Engineer: The site on bacterial large ribosomal subunit protein uL23 mixes charged side chains with exposed hydrophobic ones. How can a nanobody cover the greasy parts without stripping water from charges that it leaves unpaired?

The target sequence is: MKDPRTIILKPVISEKAMMLKEKNNQVTFWVAPDANKIEIKKAVETLFDVKVEKVQTIRVKGKPKRMGRFEGRRPLRKKAIVRLAPGHNIEIFEAV

The starting nanobody is: QVQLQESGGGLVQPGGSLRLSCAASGFTFSKYVMSWVRQAPGEGREWVSDIAGRTGSTFYADSVKGRFTIARDNVKNTLYLLMDSLKSDDTAVYYCARLSKEITADWDFFDHWGQGTQVTVSS

Folding the sequences together gives this model.
């Protein structure tokens, strides 16, 4: 498989993401834009030693930017909302 | 204090086999995902394999799949890498690494590394 660390990039730490974790045992990550749900599931299960029940993905458009005489967008980003099986958890800590 | 110490490296001919070991101490070994990561001269680090602590599931980079076997002994607190069908491209320093359980915005995946053991596959 691909290195799971190229698929799972970093946690999403926001009030909404932390609420999803608390209420639904759902953890949110920024993931590689070309990653599919199967790859994301395997990567999370590998990195965190957990069982994953469901993966949802959300495509996020990059912010507009100017490149010389052309206007474009930064590359698309992807979030994954990952629901863990009962009895499984990933601890997310806010940075200092 | 967390310690990881690799051993078992050496010089081997192409097609040969080698077994690496990593002695772990100072933490509950069975609770952590453990990894082998290698670095060839003048190159960045390359992930080789992961093994889960709880499930025992194993995962391999495509470059080593079918040739390398990761294993762990949670009684002896030891991680292994059995390397078969070695190639010159496998020449590297092999590191034992522990995956962090502290997931933050600045998360760096690995929080502890061994000193490495040299594997040289001579032609």
């Amino acid at each position: 498989m691909k290195d799971p660390r190229t698929i799972i990039l970093k946690p999403v730490i926001s009030e909404k993401a932390m609420m999803l974790k608390e209420k639904n045992n759902q953890v949110t990550f920024w993931v590689a834009p070309d990653a599919n749900k199967i790859e994301i599931k395997k990567a999370v299960e590998t990195l965190f030693d957990v069982k994953v029940e469901k993966v949802q993905t959300i495509r996020v458009k990059g912010k507009p930017k100017r490149m010389g005489r052309f206007e474009g967008r930064r590359p698309l980003r992807k979030k994954a909302i990952v629901r863990l099986a009962p009895g499984h958890n990933i601890e997310i800590f806010e940075a200092v | 204090q967390v310690q990881l110490q690799e051993s078992g490296g050496g010089l081997v001919q192409p097609g040969g086999s080698l077994r690496l070991s990593c002695a772990a101490s100072g933490f509950t070994f069975s609770k952590y995902v453990m990894s082998w990561v290698r670095q060839a001269p003048g190159e960045g680090r390359e992930w080789v394999s992961d093994i889960a602590g709880r499930t025992g599931s194993t995962f391999y980079a495509d470059s080593v799949k079918g040739r390398f076997t990761i294993a762990r002994d949670n009684v002896k607190n030891t991680l292994y890498l059995l390397m078969d069908s070695l190639k010159s491209d496998d020449t590297a320093v092999y590191y034992c690494a522990r995956l962090s359980k502290e997931i933050t915005a600045d998360w760096d995946f690995f929080d502890h590394w061994g000193q490495g053991t040299q594997v040289t596959v001579s032609s």

Analyst: Every structure and binding effect here is computed, not measured. Initially, the binder's Asp50 pairs with target Arg5, and its CDR2 loop hydrogen-bonds to target Asp49. CDR3 covers target Pro11, Leu47, Phe48 and Phe93, while the framework meets the target's N-terminus. Each step changes the parent sequence, meaning the best design so far.

Engineer: Up, down or flat: how does Gly53Tyr with Arg54Thr affect binding?

Analyst: Flat, by prediction, so the parent sequence stays. Both CDR2 positions keep their backbone hydrogen bonds to target Asp49, against which Tyr53 adds packing and Thr54 another hydrogen bond. However, the bond from Arg54 to target His88 goes, as does the one from binder Thr55 to Asp49. Gains and losses may cancel.

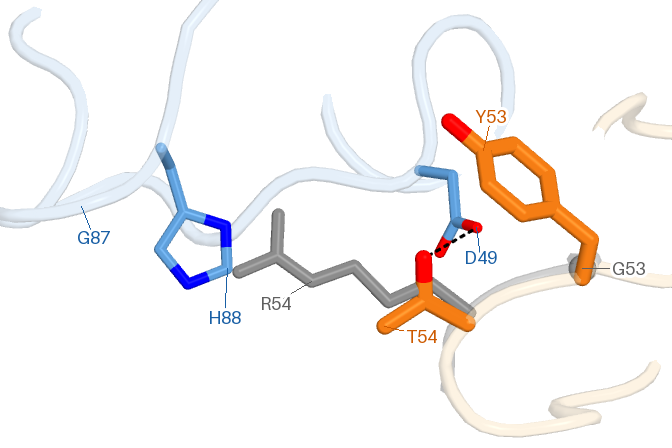
Gly53Tyr and Arg54Thr near target Asp49 and His88, with old side chains gray, new ones orange and target residues blue. These views use one predicted model apiece and draw its polar contacts as dashes; the text goes by what most predictions agree on, which may be fewer bonds.

Engineer: Does Ile103Leu with Thr104Ala leave binding unchanged?

Analyst: No, predicted binding goes down sharply. In the parent's CDR3, Ile103 nestles against target Pro11, Phe48 and Ile92 and pairs backbones with target Phe93, which Thr104 also touches. The variant has no reliable pose. Altered branching or the smaller alanine could spoil that fit.

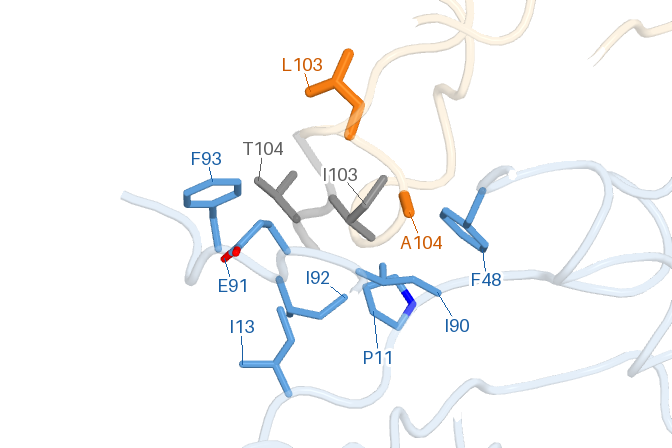
Ile103Leu and Thr104Ala overlaid on the parent's pose, near target Pro11, Phe48, Ile92 and Phe93.

Engineer: Is Val33Thr with Phe109Arg predicted to strengthen or weaken binding?

Analyst: Predicted to weaken it. In CDR1, Thr33 gains a hydrogen bond to the target's Thr46 backbone, where valine only grazes the surface. In CDR3, however, a ring lying against target Arg5 and Leu47 becomes a positive charge beside Arg5. The pose shifts and binder Ser35 loses its bond to Arg5, plausibly through repulsion between the arginines.

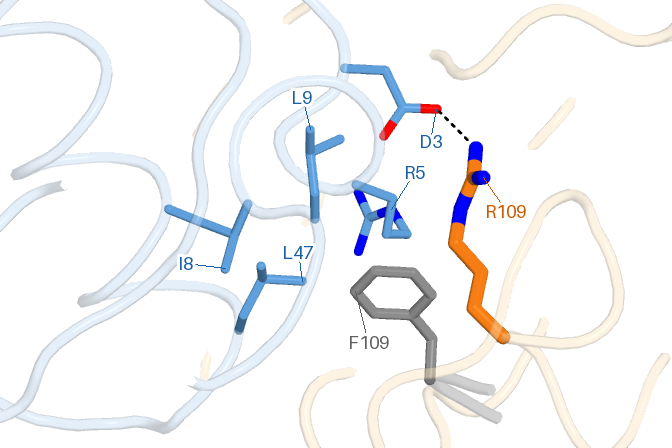
Phe109Arg beside target Arg5 and Leu47.

Engineer: Phe59Trp with Leu99Asp: keep or toss?

Analyst: Toss; modelled binding worsens greatly. The parent's Phe59, in CDR2, rests on target Met1 and Thr46, and its Leu99, in CDR3, on target Arg5 and Leu47. The variant cannot be placed with confidence, so crowding by tryptophan and burial of aspartate's charge both remain possible causes.

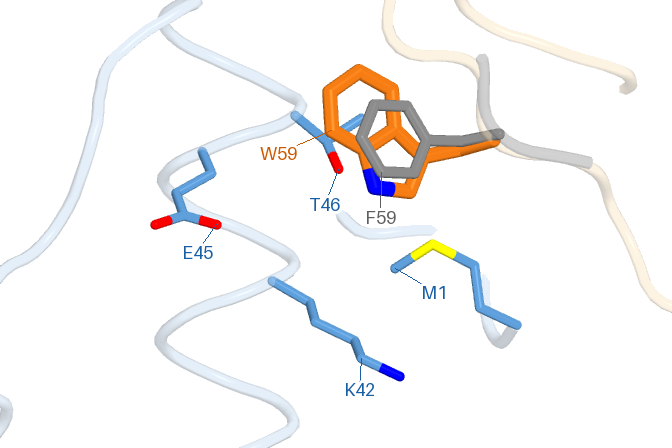
Phe59Trp overlaid on the parent's pose, near target Met1, Lys42 and Thr46.

Engineer: Up, down or flat for Arg54Tyr with Leu99Trp?

Analyst: Far down in the prediction, with no dependable pose. Tryptophan may be too bulky for leucine's place against target Arg5 and Leu47, though replacing Arg54 also removes the side chain that bonds to target His88.

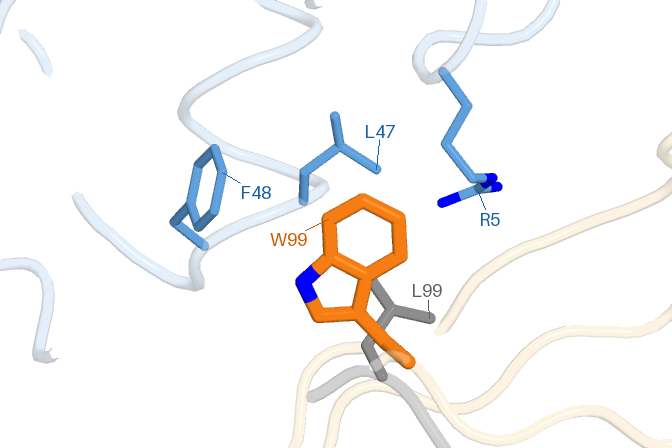
Leu99Trp beside target Arg5, Leu47 and Phe48.

Engineer: Does Ile103Leu with Thr104Tyr leave binding unchanged?

Analyst: No, computed binding goes down. Tyrosine offers target Phe93 a larger partner than threonine does, but no trustworthy pose emerges. Both Leu103 variants lose ground, which hints that the hydrophobic patch prefers isoleucine's shape, although neither isolates that change.

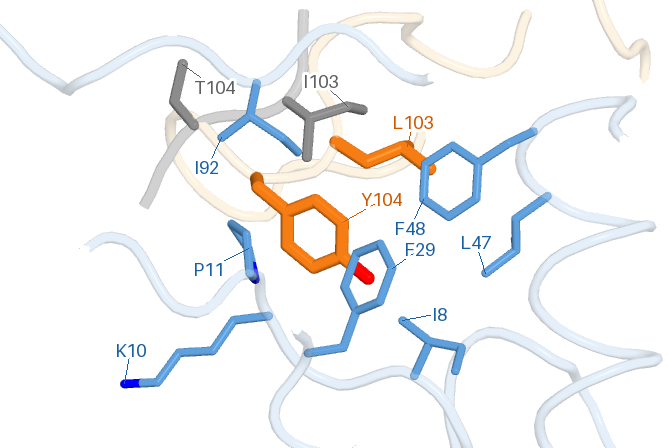
Ile103Leu and Thr104Tyr overlaid on the parent's pose, near target Pro11, Phe48 and Ile92.

Engineer: Should Ile103Phe with Thr104Asp strengthen or weaken binding?

Analyst: It is predicted to weaken it. Phe103 still reaches target Pro11 and Phe48 but loses target Ile92 and the backbone bond to target Phe93. Asp104 makes no lasting contact, and binder Glu102 also leaves Phe93. Releasing this target loop probably contributes to the loss.

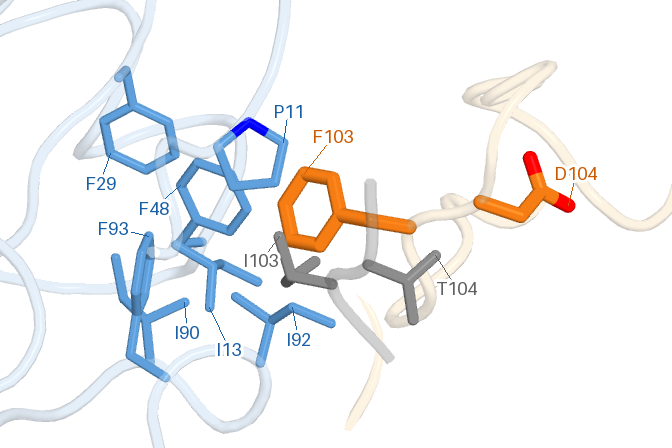
Ile103Phe and Thr104Asp near target Pro11, Phe48, Ile92 and Phe93.

Engineer: Phe109Trp: keep or toss, binding-wise?

Analyst: Keep; predicted binding improves, and this becomes the parent sequence. Tryptophan retains phenylalanine's contacts with target Arg5 and Leu47 and extends to target Ile8, Leu9 and Phe48. It also hydrogen-bonds to the backbone at Ile8 and Leu9, which phenylalanine's ring cannot do. A broader ring with an NH donor seems to suit this partly polar pocket. Elsewhere, binder Lys101 gains a salt bridge to target Glu91, and binder Ile103 trades target Phe48 for Ile13.

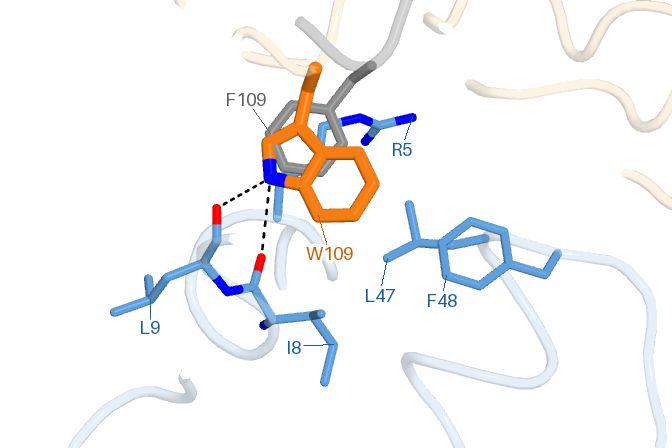
Phe109Trp among target Arg5, Ile8, Leu9, Leu47 and Phe48.

Engineer: Up, down or flat: what does Asp50Val with Arg54Gln do?

Analyst: Down steeply, as modelled, with no credible pose. The parent's Asp50 forms the salt bridge to target Arg5, and its Arg54 bonds to the target's Asp49 backbone. Valine cannot balance the charge on Arg5, which is the likelier problem, although the changes come together.

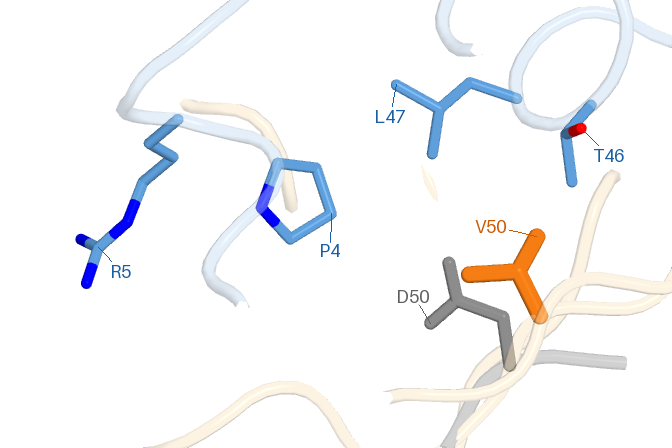
Asp50Val near target Pro4, Arg5 and Thr46.

Engineer: Does Thr55Ser with Lys101Glu leave binding unchanged?

Analyst: No, expected binding falls a long way, and the pose is uncertain. Glu101 would put a negative charge where lysine pairs with target Glu91. In CDR2, serine keeps threonine's hydroxyl but lacks its methyl, perhaps loosening the fit against target Asp49. Either could matter.

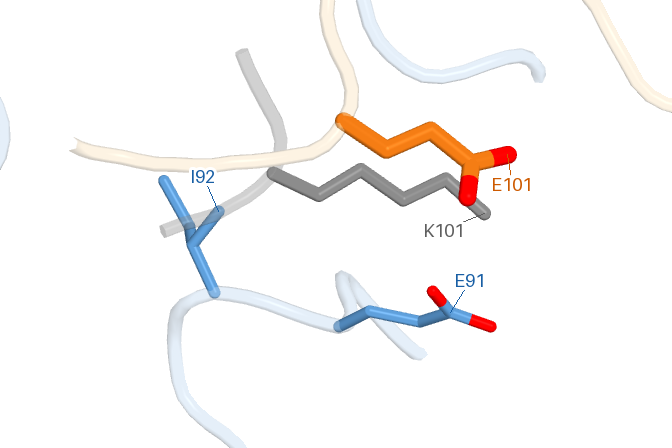
Lys101Glu near target Glu91 and Ile92.

Engineer: Is Thr55Arg with Trp109Tyr predicted to strengthen or weaken binding?

Analyst: Predicted to weaken it. Arg55 exchanges threonine's hydrogen bonds and packing at target Asp49 for a salt bridge there and a bond to the target's Val50 backbone. Tyr109 bonds to the backbone of target Arg5, Ile8 and Leu9 but packs only against Arg5. Binder Lys101 also loses its salt bridge. These mixed exchanges do not reveal which change is responsible.

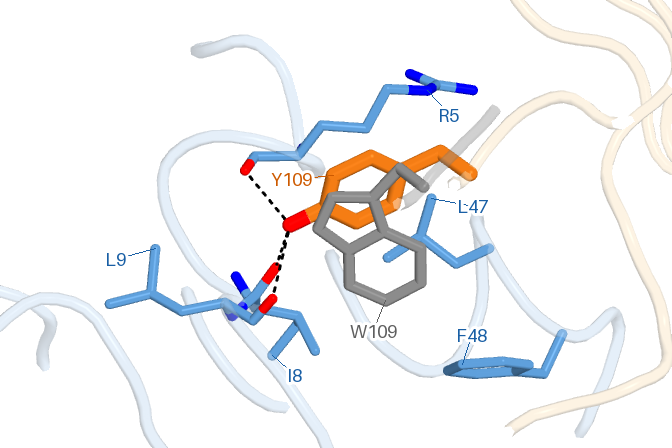
Trp109Tyr among target Arg5, Ile8, Leu9, Leu47 and Phe48.

Engineer: Trp109Pro: keep or toss?

Analyst: Toss; computed binding is much worse. Of tryptophan's partners, proline touches only target Arg5, the hydrogen bonds to the target backbone vanish, and the pose moves. Proline probably leaves the pocket underfilled and may also distort CDR3.

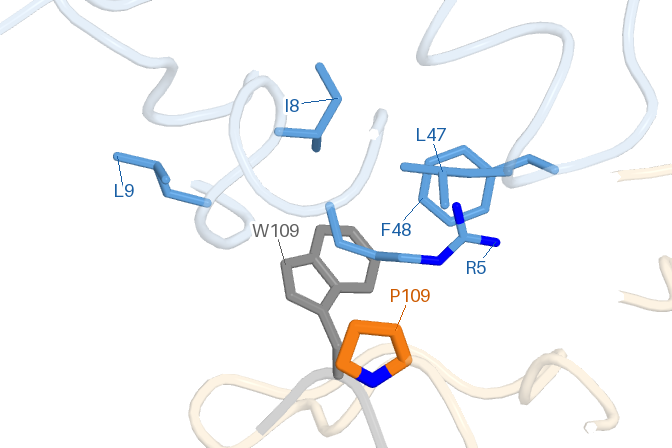
Trp109Pro near target Arg5, Ile8, Leu9, Leu47 and Phe48.

Engineer: Up, down or flat for Leu99Asp alone?

Analyst: Down by a large predicted margin, with no reliable pose. The parent's Leu99 lies against target Arg5, so an acid might look attractive. Yet arginine also offers a hydrocarbon stem, and target Leu47 is nearby, so dehydrating a carboxylate here may cost more than charge pairing returns. This change is damaging even without Phe59Trp.

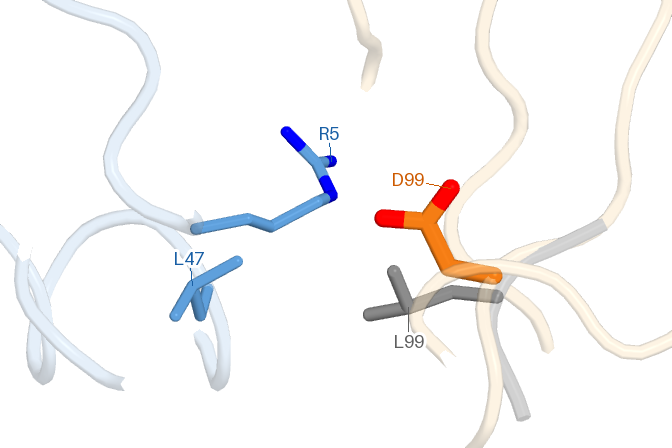
Leu99Asp overlaid on the parent's pose, beside target Arg5 and Leu47.

Engineer: Does Arg54Ile with Glu102Lys leave binding unchanged?

Analyst: No, predicted binding goes up, and both changes join Trp109 in the parent sequence. Where arginine bonds to the target's Asp49 backbone, Ile54 leans on that residue and bonds to it through its own backbone. CDR3 position 102 hardly meets the target either way. The pose shifts, restoring binder Ile103's contact with target Phe48 and its backbone bond to target Phe93, while binder Lys101 loses its salt bridge. The gain may reflect this reseating, and neither change can be credited alone.

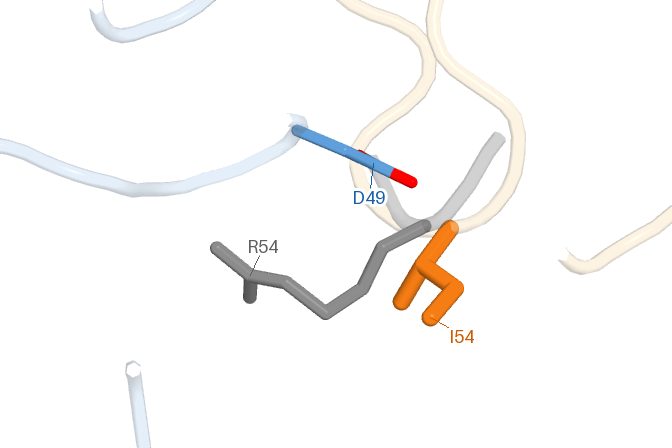
Arg54Ile beside target Asp49, with the old binder overlaid on the new pose.

Engineer: Is Ala105Pro expected to strengthen or weaken binding?

Analyst: Neither; predicted binding stays about the same, so alanine remains. It only skims the target from CDR3, whereas proline settles against target Ile13 and Glu94. The added contact brings no evident benefit.

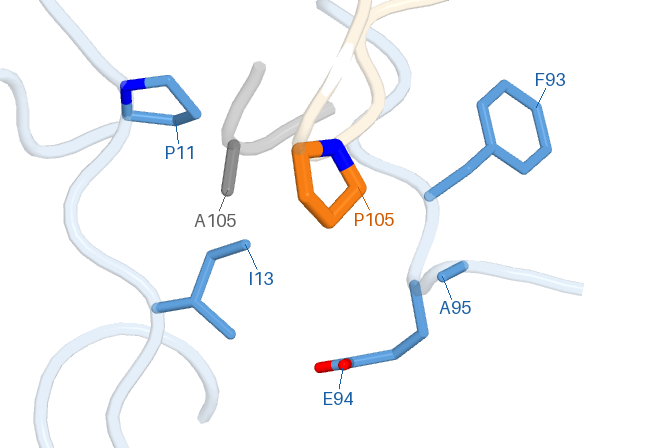
Ala105Pro near target Ile13, Phe93 and Glu94.

Engineer: Trp107Phe: keep or toss?

Analyst: Either. Modelled binding is essentially unaffected, and the parent sequence retains tryptophan. The smaller CDR3 ring holds on to target Pro11 and gives up target Lys10, suggesting that the extra reach matters little.

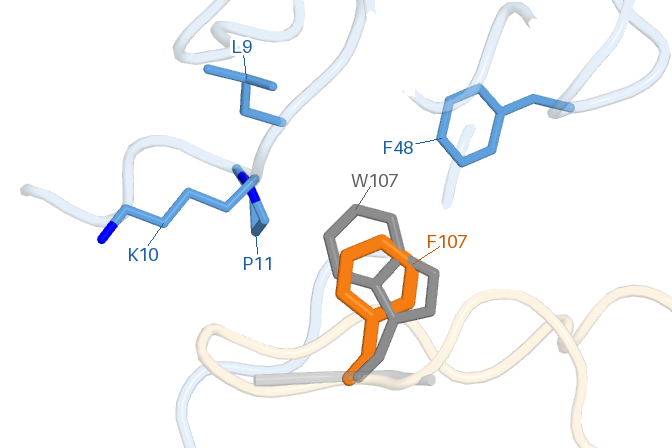
Trp107Phe near target Lys10, Pro11 and Phe48.

Engineer: Up, down or flat for Lys101Phe?

Analyst: Down, by prediction. In this parent, Lys101 merely brushes target Phe93, and phenylalanine scarcely reaches target Glu91. The contacts do not explain the loss.

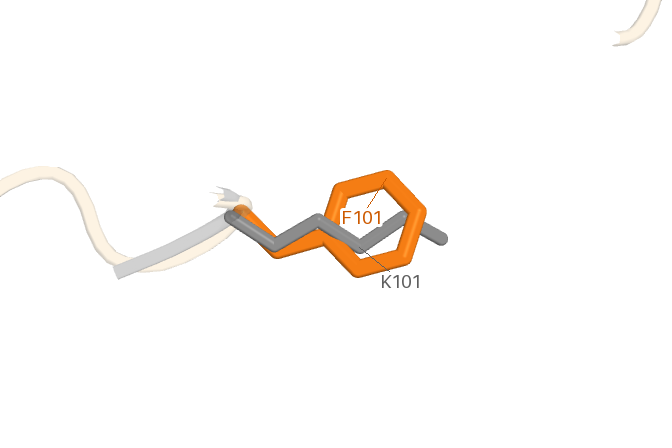
Lys101Phe, with no target residue close enough to be drawn.

Engineer: Does Phe59Gln with Trp109Tyr leave binding unchanged?

Analyst: No, computed binding goes up, and both changes are kept. Gln59 retains target Met1 and Thr46 while releasing target Pro4 and Lys42. Binder Ser57 gains a hydrogen bond to Thr46, and binder Trp47 regains Met1. Tyr109 gives up packing against target Ile8, Leu47 and Phe48 but stays on target Arg5 and hydrogen-bonds to the backbone of Arg5, Ile8 and Leu9, bonds that tryptophan lacks in this parent. Better polar pairing may explain the gain. Still, Trp109Tyr loses ground alongside Thr55Arg in an earlier parent, so tyrosine alone is not shown to beat tryptophan.

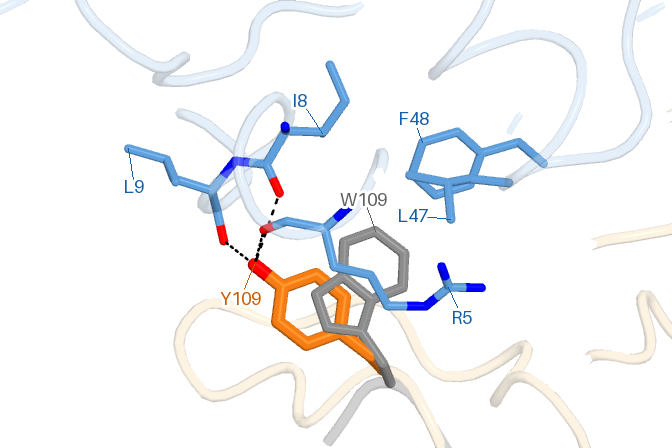
Trp109Tyr beside target Arg5, Ile8, Leu9, Leu47 and Phe48.

Engineer: Which design is best overall?

Analyst: This one, which is predicted to bind far better than the start. It carries Arg54Ile, Phe59Gln, Glu102Lys and Phe109Tyr.

Its sequence is: QVQLQESGGGLVQPGGSLRLSCAASGFTFSKYVMSWVRQAPGEGREWVSDIAGITGSTQYADSVKGRFTIARDNVKNTLYLLMDSLKSDDTAVYYCARLSKKITADWDYFDHWGQGTQVTVSS

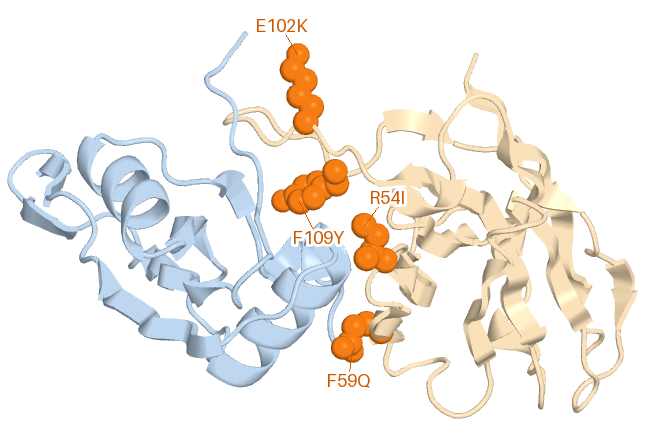
The whole final complex, with the target pale blue, the binder pale orange and side chains that differ from the start as orange spheres.

Engineer: What does this target want from a binder?

Analyst: The predictions favor surrounding target Arg5 with an acid at binder position 50, a hydrogen bond from Ser35, and nonpolar packing from Leu99 and Phe110. At binder position 109, they favor an aromatic ring that can donate a hydrogen bond to the target backbone, tryptophan or tyrosine depending on context.

On either side, the favored design holds target Asp49 with the CDR2 backbone, Ile54 and Thr55, and uses Ile103 and Thr104 to cover the hydrophobic patch at target Pro11, Phe48, Ile92 and Phe93. The binder's Trp47, Gln59, Tyr60 and Asp62 cradle the target's N-terminus. There is some latitude for proline at binder position 105 or phenylalanine at 107.

Single changes argue against aspartate at binder position 99, proline at 109 and phenylalanine at 101. Less directly, paired changes argue against removing the acid at 50, placing arginine at 109 or tryptophan at 99, reversing the charge at 101, and replacing Thr55, Ile103 or Thr104.